# Reading a Binder Interface One Substitution at a Time

Target: the acetolactate synthase small subunit from bacteria, MRHVLSALVMNQPGVLAHISGMLASRAFNIDSLAVGETENPEFSRITFVVAGDDRVLDQARKQLEKIVTVVKVLDVSQEEYVERDLMLIKVKTENGTRSDVKELTEIFRGSIVGVGPEHVMIEISGQEKKLVAFVEVMRPYGIIELVRTGRIALTRGADSAVGE

Starting binder, an 85-residue minibinder: DKNDLWKILKKIAARFIKFLDSDEEYDPEEVDEFIDQLQEVLTEVQELNADEGHDEDDRKVIRLLIRVIKVIIKVLKRFLEEEER

Predicted structure:
Amino acid sequence: MRHVLSALVMNQPGVLAHISGMLASRAFNIDSLAVGETENPEFSRITFVVAGDDRVLDQARKQLEKIVTVVKVLDVSQEEYVERDLMLIKVKTENGTRSDVKELTEIFRGSIVGVGPEHVMIEISGQEKKLVAFVEVMRPYGIIELVRTGRIALTRGADSAVGE
Amino acid sequence: DKNDLWKILKKIAARFIKFLDSDEEYDPEEVDEFIDQLQEVLTEVQELNADEGHDEDDRKVIRLLIRVIKVIIKVLKRFLEEEER
Repeated sequence: MRHVLSALVMNQPGVLAHISGMLASRAFNIDSLAVGETENPEFSRITFVVAGDDRVLDQARKQLEKIVTVVKVLDVSQEEYVERDLMLIKVKTENGTRSDVKELTEIFRGSIVGVGPEHVMIEISGQEKKLVAFVEVMRPYGIIELVRTGRIALTRGADSAVGE
Repeated sequence: DKNDLWKILKKIAARFIKFLDSDEEYDPEEVDEFIDQLQEVLTEVQELNADEGHDEDDRKVIRLLIRVIKVIIKVLKRFLEEEER
């Protein structure tokens, strides 16, 4: 089962290394990790997508909360939330397929951000389901490579994770 | 022709993208209806693909349309299964 954890941390050197070390020592399978500053530059937010059962995850959450530089940990998947991910992908446009790839990119509301002689680079963002669908649609043309930021997630309510 | 096939693809994809981009809970009955409609279109397009009266450009778009419809159905069915668990 996959869980989305959100950790609010002090923006200090070594915090990420400490957290990832703890997760590795507990044999958690991290599918993705995204880090960025919050509206308060003293704090950063780390979003993890982790595979594991509920018991193991609850243990991880409790251990993370013991770290002095970790302000709060939330299992976002237990809440109503909004999620986004951003992908850059290079797709072959050999044999006259550029027009087709361009049309499909526009349909999925992506943007062409680079053009080469026989490929294009596409930016696309959205939920996991959208990115997976786009990859499958592009696969027959040939995918040279892709990169993703990893999922970020935010709970819907009016409250802030920090002090509300 | 190729323009007509692209028009069909764009229409189907627009409805799917609206679903994919929505953060709101979906109505399972609307999703079931969409799947049923897509399966009807898939059958029609597969019959068109079997017809040898098309040139190579049309056949490429027909095959693309089939692949896209199949991906959409797979994704929609997966959402319905996850809700029932």

Every structure and every binding effect described here is a computed prediction; nothing has been measured.

## 1. K10D

Position 10 of the binder is a lysine in helix 1. What happens if its positive charge becomes a negative one, K10D?

Result: The candidate is predicted to bind more weakly, so the template stays as it was. In the template, the binder's K10 forms a salt bridge with the target's E103 and rests against I107, both on a target helix. With D10, the model no longer places the binder with any certainty, so no new contacts can be read. A likely reason is charge: aspartate would repel E103 where lysine attracts it.

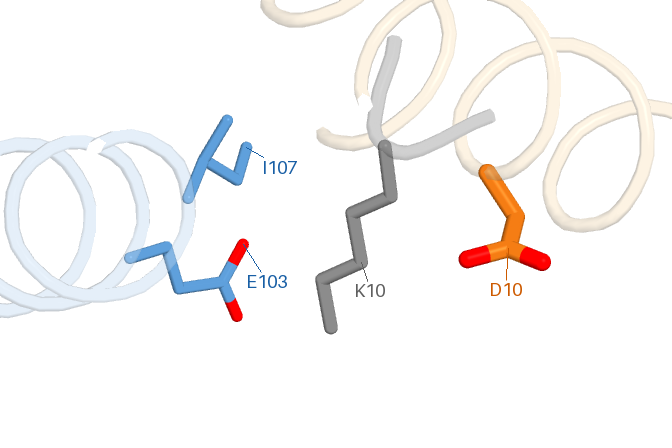
K10D on the binder, with the old side chain in gray, the new one in orange, and target residues E103 and I107 in blue. Each close-up shows one of several predicted models, with close polar atoms joined by dashes; the text counts only contacts that most of the models share.

## 2. K10R/D23S

Now two substitutions in helix 1 arrive together. K10R keeps the positive charge but changes its shape, while D23S removes a negative charge near the helix's far end. How does the pair fare?

Result: The pair is predicted to bind much more tightly, and both substitutions are carried into the new template. R10 keeps the salt bridge with E103 and the contact with I107. The surprise is at position 23. D23 had a salt bridge with the target's R84, hydrogen bonds to Q127 and R156, and a contact with V82, yet S23 holds no lasting contact at all.

The whole binder shifts. W6 now reaches I107, E24 forms a salt bridge with R156, and the side chain of R67 hydrogen-bonds to the backbone of V137. D21 gives up its salt bridges with R109 and K130. The new pose may simply suit the surface better, but this candidate can't say which substitution matters more.

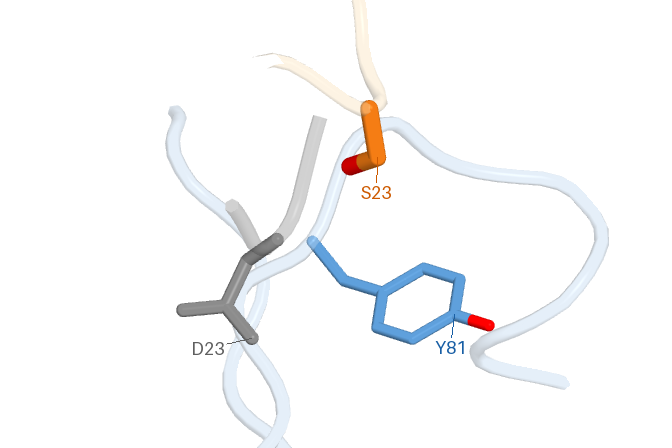
D23S on the binder near target residue Y81, with the old binder laid onto the new pose.

## 3. D21T

In the new template, D21 sits toward the end of helix 1. Can a small, uncharged threonine take its place?

Result: D21T is predicted to bind much more weakly, and the template is kept. In the shifted pose, D21 forms a salt bridge with the target's R84 and a hydrogen bond to Q127. The model finds no dependable placement for the T21 candidate. Threonine is polar but has no charge, so it cannot replace the salt bridge, which probably accounts for at least part of the loss.

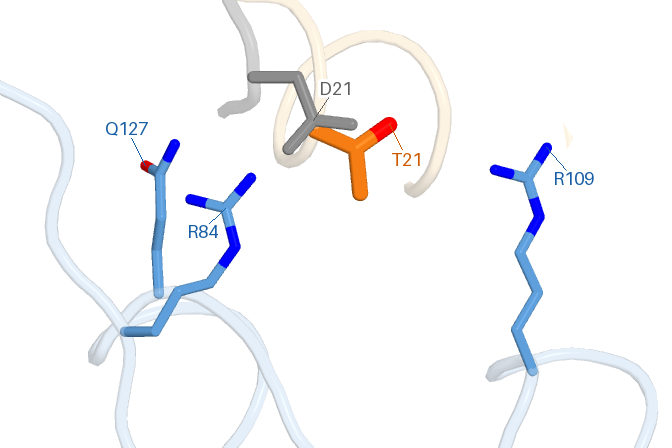
D21T on the binder, with target residues R84, R109 and Q127.

## 4. L20N

One residue earlier is L20, a nonpolar side chain. What if it becomes asparagine, similar in size but polar?

Result: The candidate is predicted to bind much more weakly and is not carried forward. L20 lies against Q127, K129 and K130 of the target. Those residues are polar or charged, but lysine also has a long greasy stem that a leucine can cover. Asparagine offers little of that nonpolar surface, a plausible reason why the predicted complex loses its definition.

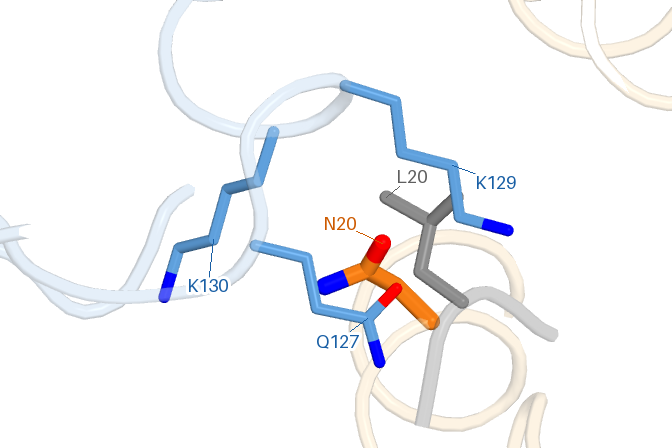
L20N on the binder, with target residues Q127, K129 and K130.

## 5. L20W/V68M

If position 20 prefers a nonpolar side chain, would a much bigger one do? L20W tests this alongside V68M, a change to a longer, more flexible side chain in helix 3. Do they help together?

Result: Together they are predicted to bind much more weakly, and the template does not change. Before the change, L20 touches Q127, K129 and K130, while V68 touches V137. Afterward, neither new side chain can be placed reliably. Both are larger than the residues they replace, so crowding is a possible cause, but the pair does not show which one does the harm.

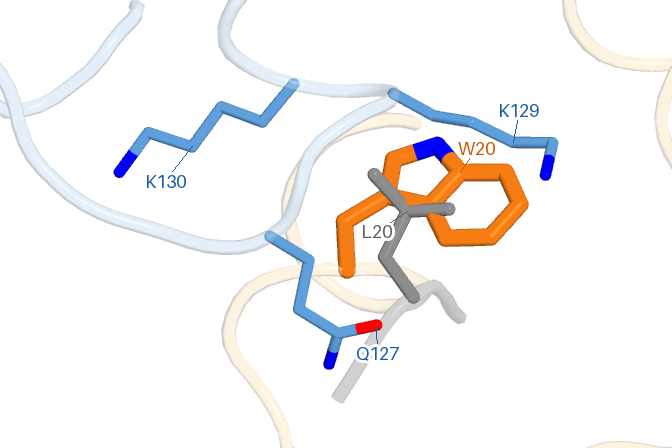
L20W on the binder, with target residues Q127, K129 and K130.

## 6. R67V

R67 sits in helix 3, next to V68. What if this long, charged side chain is swapped for a short, nonpolar valine?

Result: R67V is predicted to bind much more weakly, so R67 stays. The arginine side chain hydrogen-bonds to the backbone of the target's V137 and lies along P140. Valine's side chain cannot form hydrogen bonds and is far shorter, so both roles are probably lost. The model gives no trustworthy pose to check this directly.

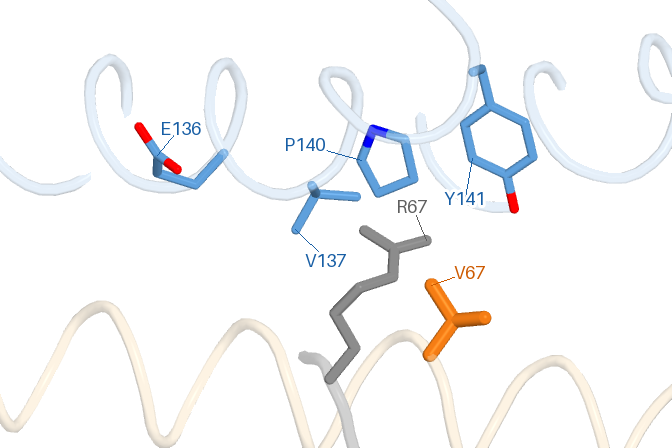
R67V on the binder, with target residues E136, V137, P140 and Y141.

## 7. E82D

E82 is near the end of helix 3. Aspartate carries the same charge on a side chain one carbon shorter. Does E82D make a difference?

Result: It does: the candidate is predicted to bind more weakly, and the template keeps E82. Yet the listed contact is the same before and after, a salt bridge with the target's K129. The contacts therefore don't explain the result. The shorter reach of aspartate may strain the pairing, but that is only a guess.

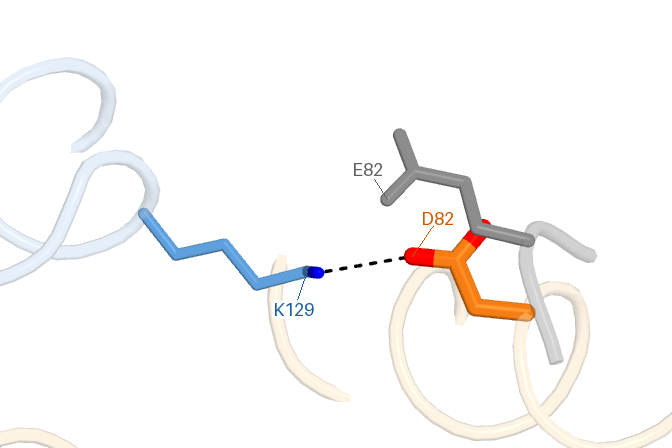
E82D on the binder, with target residue K129.

## 8. R10K

The template has arginine at position 10, brought in alongside D23S. What if R10 alone goes back to lysine?

Result: R10K is predicted to bind much more weakly, and arginine is retained. R10 forms a salt bridge with E103 and touches I107; K10 keeps only the I107 contact. Both side chains are positive, so charge alone is not enough here. Arginine's broader charged group may hold on to E103 more easily in this pose. The comparison also isolates position 10, suggesting that K10R contributed to the earlier gain.

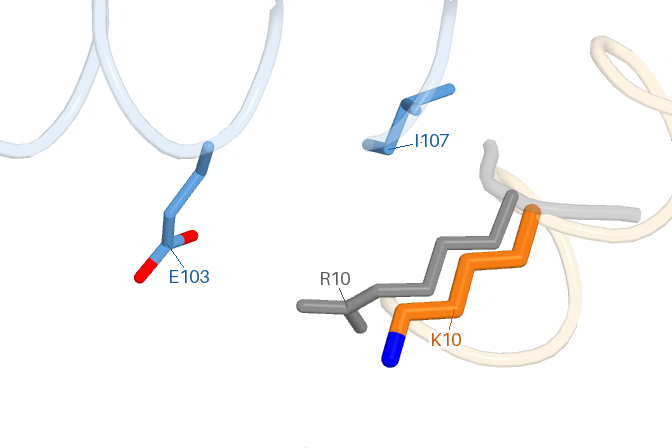
R10K on the binder, with target residues E103 and I107.

## 9. I17V

I17 is in the middle of helix 1. Valine is just as nonpolar but one carbon smaller. Is I17V a harmless trim?

Result: The trimmed candidate is predicted to bind more weakly, leaving the template unchanged. I17 touches F108 and K130, whereas V17 touches F108 and R109. Elsewhere, W6 and L9 both lose their contact with I107, while D21 gains salt bridges with R109 and K130. The smaller side chain probably fills the nonpolar surface less well, and the added salt bridges don't make up for it in the prediction.

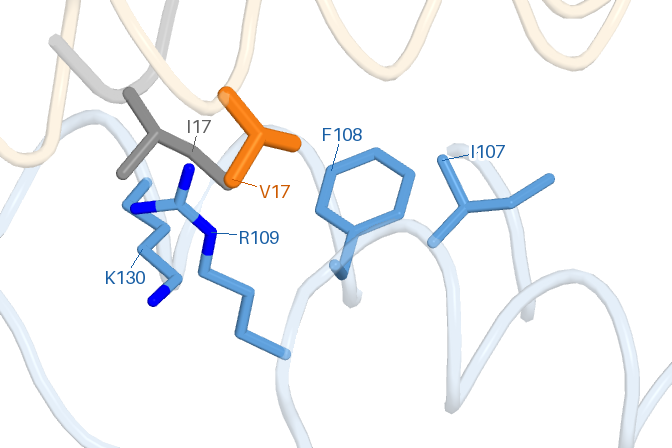
I17V on the binder, with target residues I107, F108, R109 and K130.

## 10. K60H

Turn to the early part of helix 3, where K60 has no lasting contact with the target. What might histidine do there?

Result: K60H is predicted to bind more tightly and joins the template. H60 hydrogen-bonds to the target's D100 and also rests against it. Histidine is a flat ring that can form hydrogen bonds, so it can plausibly do both jobs at once. The lysine it replaces is positively charged, yet made no steady contact with this acidic residue.

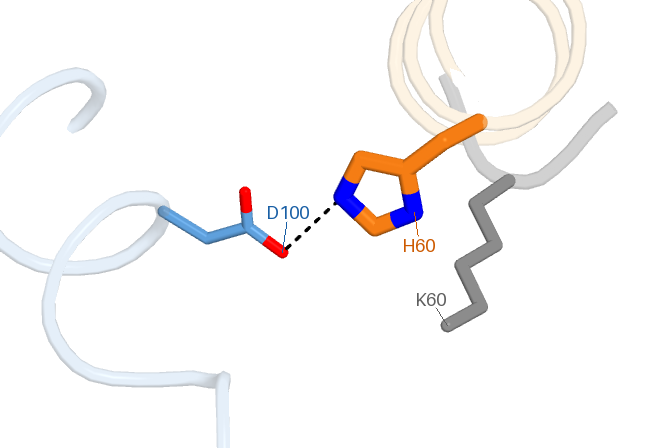
K60H on the binder, with target residue D100.

## 11. D21E

Threonine removed the charge at position 21. Glutamate keeps it and adds one carbon of length. Is D21E close enough?

Result: No; the candidate is predicted to bind much more weakly, and D21 remains. D21 pairs with R84 and hydrogen-bonds to Q127. E21 instead forms salt bridges with R109 and K130, and I17 loses its contact with K130. Having more salt bridges does not mean tighter predicted binding. The longer side chain seems to reach different partners, so length appears to matter here as well as charge.

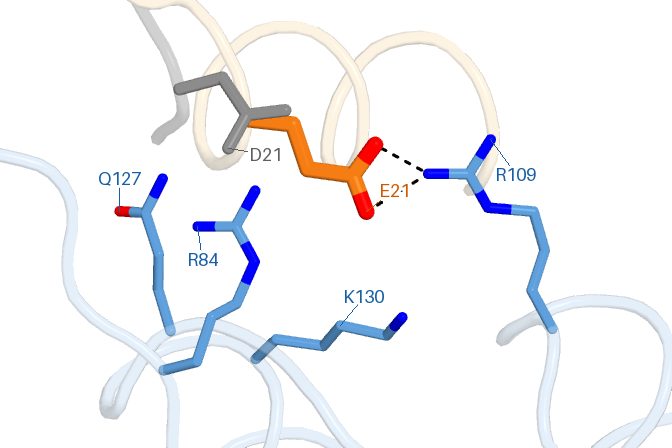
D21E on the binder, with target residues R84, R109, Q127 and K130.

## 12. L9I/I17D

Two positions in helix 1 change at once. L9I rearranges a nonpolar side chain, and I17D puts a negative charge at a nonpolar position. What is the combined effect?

Result: The pair is predicted to bind much more weakly and is set aside. I9 still touches I107, as L9 did. D17 forms salt bridges with R109 and K130 but loses the contact with F108. Aspartate is a poor match for an aromatic, nonpolar neighbor, which may outweigh the new charge pairs. Still, the two substitutions were not separated, so the blame can't be assigned firmly.

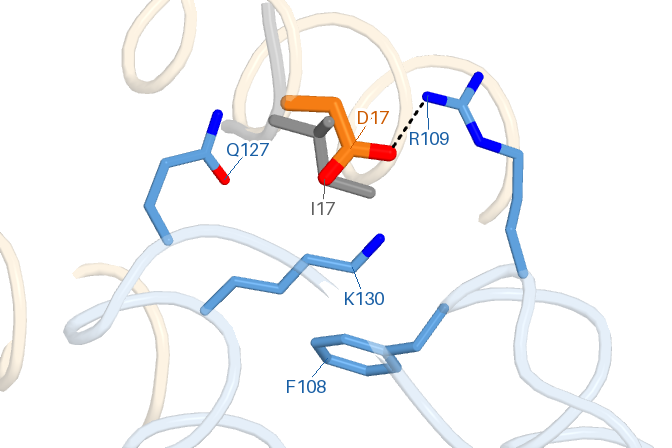
I17D on the binder, with target residues F108, R109, Q127 and K130.

## 13. L20F/L64F

Phenylalanine is nonpolar and smaller than tryptophan. Could it replace leucine at position 20 in helix 1 and position 64 in helix 3 together?

Result: This double candidate is predicted to bind much more weakly, and both leucines stay. L20 covers Q127, K129 and K130, while L64 sits against L104. With two phenylalanines, the model can't settle on a placement. The rigid rings may not fit where flexible leucines do, though the pair leaves open whether one position or both are at fault.

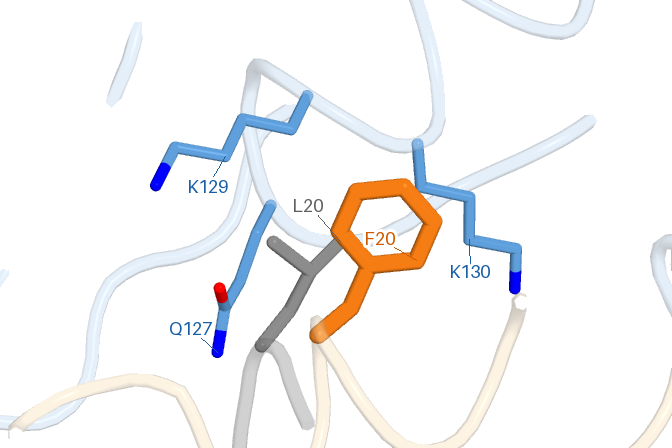
L20F on the binder, with target residues Q127, K129 and K130.

## 14. S22D

S22, in helix 1, has no lasting contact in the template, but positively charged target residues are nearby. Does an added negative charge, S22D, exploit them?

Result: S22D is predicted to bind more weakly, so serine is kept. D22 does form a salt bridge with R109. However, D21 changes partners, losing R84 and pairing with R109 and K130 instead, while E24 moves against V82. The new charge may compete with its neighbor and disturb an arrangement that already worked.

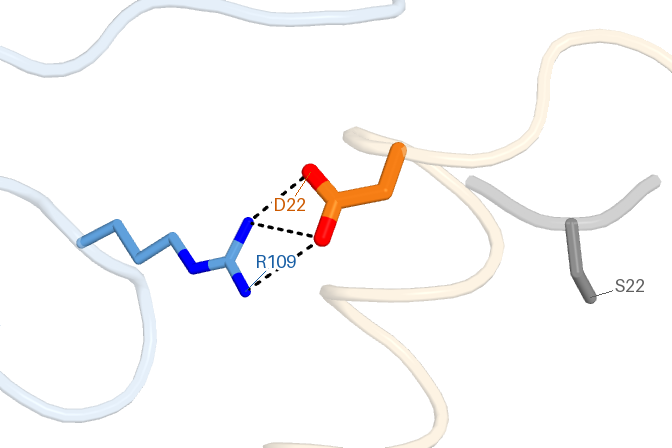
S22D on the binder near target residue R109, with the old binder laid onto the new pose.

## 15. V75Q

V75 is a nonpolar residue in helix 3. What if it becomes glutamine, which is longer and polar?

Result: V75Q is predicted to bind more tightly, and the template takes it on. V75 touches K129 and A133; Q75 touches V132 and A133. Around it, L9 gains a contact with L104, and R78 forms a salt bridge with E128, although it also comes close to the like-charged K129. Glutamine's length and polarity may suit this mixed surface, but the changes elsewhere could matter just as much.

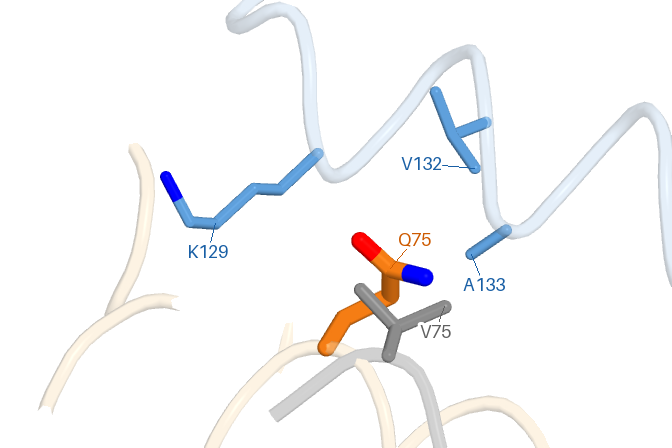
V75Q on the binder, with target residues K129, V132 and A133.

## 16. F16Q/V68L

Glutamine now replaces an aromatic residue in helix 1, F16Q, while V68L enlarges a nonpolar residue in helix 3. Does the pair improve the template?

Result: It is predicted to bind much more weakly, and neither substitution is kept. F16 rests against K129 and A133, but Q16 has no steady partner. V68 touches V137, whereas L68 touches I107 and F108. D21 also loses its salt bridge with R84. Losing a large nonpolar side chain at position 16 is a plausible cost, but V68L could share the responsibility.

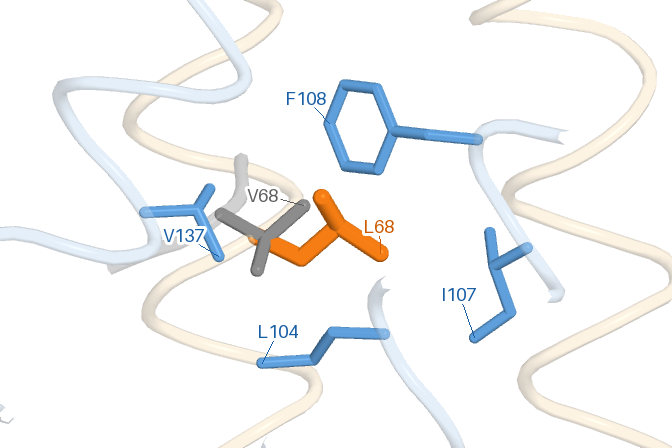
V68L on the binder, with target residues L104, I107, F108 and V137.

## 17. S23D

Aspartate left position 23 together with the change at position 10. What happens if it returns alone, as S23D?

Result: S23D is predicted to bind much more weakly, and serine stays. D23 recovers a rich set of contacts: salt bridges with R84 and R156, hydrogen bonds to Q127 and R156, and a contact with V82. Meanwhile, D21 loses R84 and pairs with R109, and L20 loses Q127. D23 may be taking over a partner that D21 uses better. Counting local contacts would have suggested the opposite outcome.

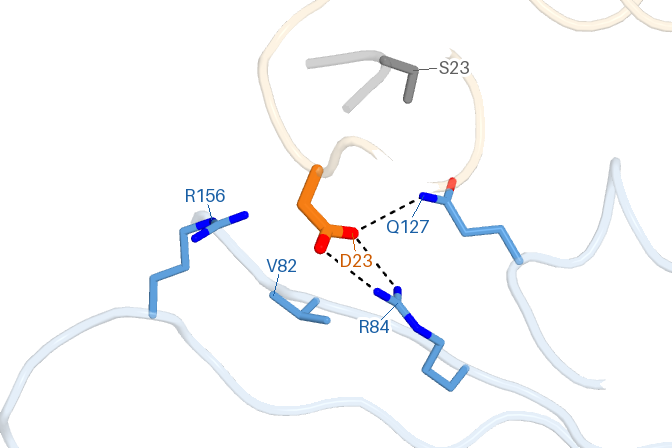
S23D on the binder, with target residues V82, R84, Q127 and R156 and the old binder laid onto the new pose.

## The best design

The best candidate carries K10R, D23S, K60H and V75Q, and is predicted to bind much more tightly than the starting binder.

Final binder: DKNDLWKILRKIAARFIKFLDSSEEYDPEEVDEFIDQLQEVLTEVQELNADEGHDEDDRHVIRLLIRVIKVIIKQLKRFLEEEER

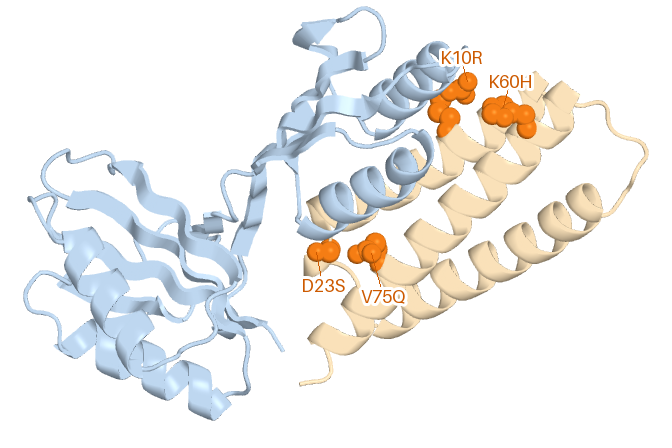
The whole final complex, with the target in pale blue, the binder in pale orange, and the side chains that differ from the start as orange spheres.

## What this target wants from a binder

The predictions favor two binder helices working side by side. In helix 1, W6, L9, F16, I17 and L20 supply nonpolar surface. Position 17 favors isoleucine over the smaller valine, and position 20 favors leucine over asparagine. Bulkier residues at 20 appeared only in pairs, so the case against them is weaker, as is the case against glutamine at 16.

Charge has to be placed with care. Arginine is favored at position 10, although its salt bridge with E103 is not among the final model's contacts, so the reason remains uncertain. Position 21 favors aspartate, which pairs with R84; neither threonine nor glutamate replaces it. Serine is favored at 22 and 23, where aspartate gains contacts but upsets D21.

In helix 3, R67 is best left as arginine to reach V137 and P140, and E82 as glutamate facing K129. Histidine at 60 suits D100, and glutamine at 75 is favored over valine. V68 and L64 contribute nonpolar contacts, but their replacements were tested only in pairs.

Above all, the predictions advise against adding acidic residues just because the target has positive charges nearby. A new salt bridge is no gain if it pulls a better arrangement apart.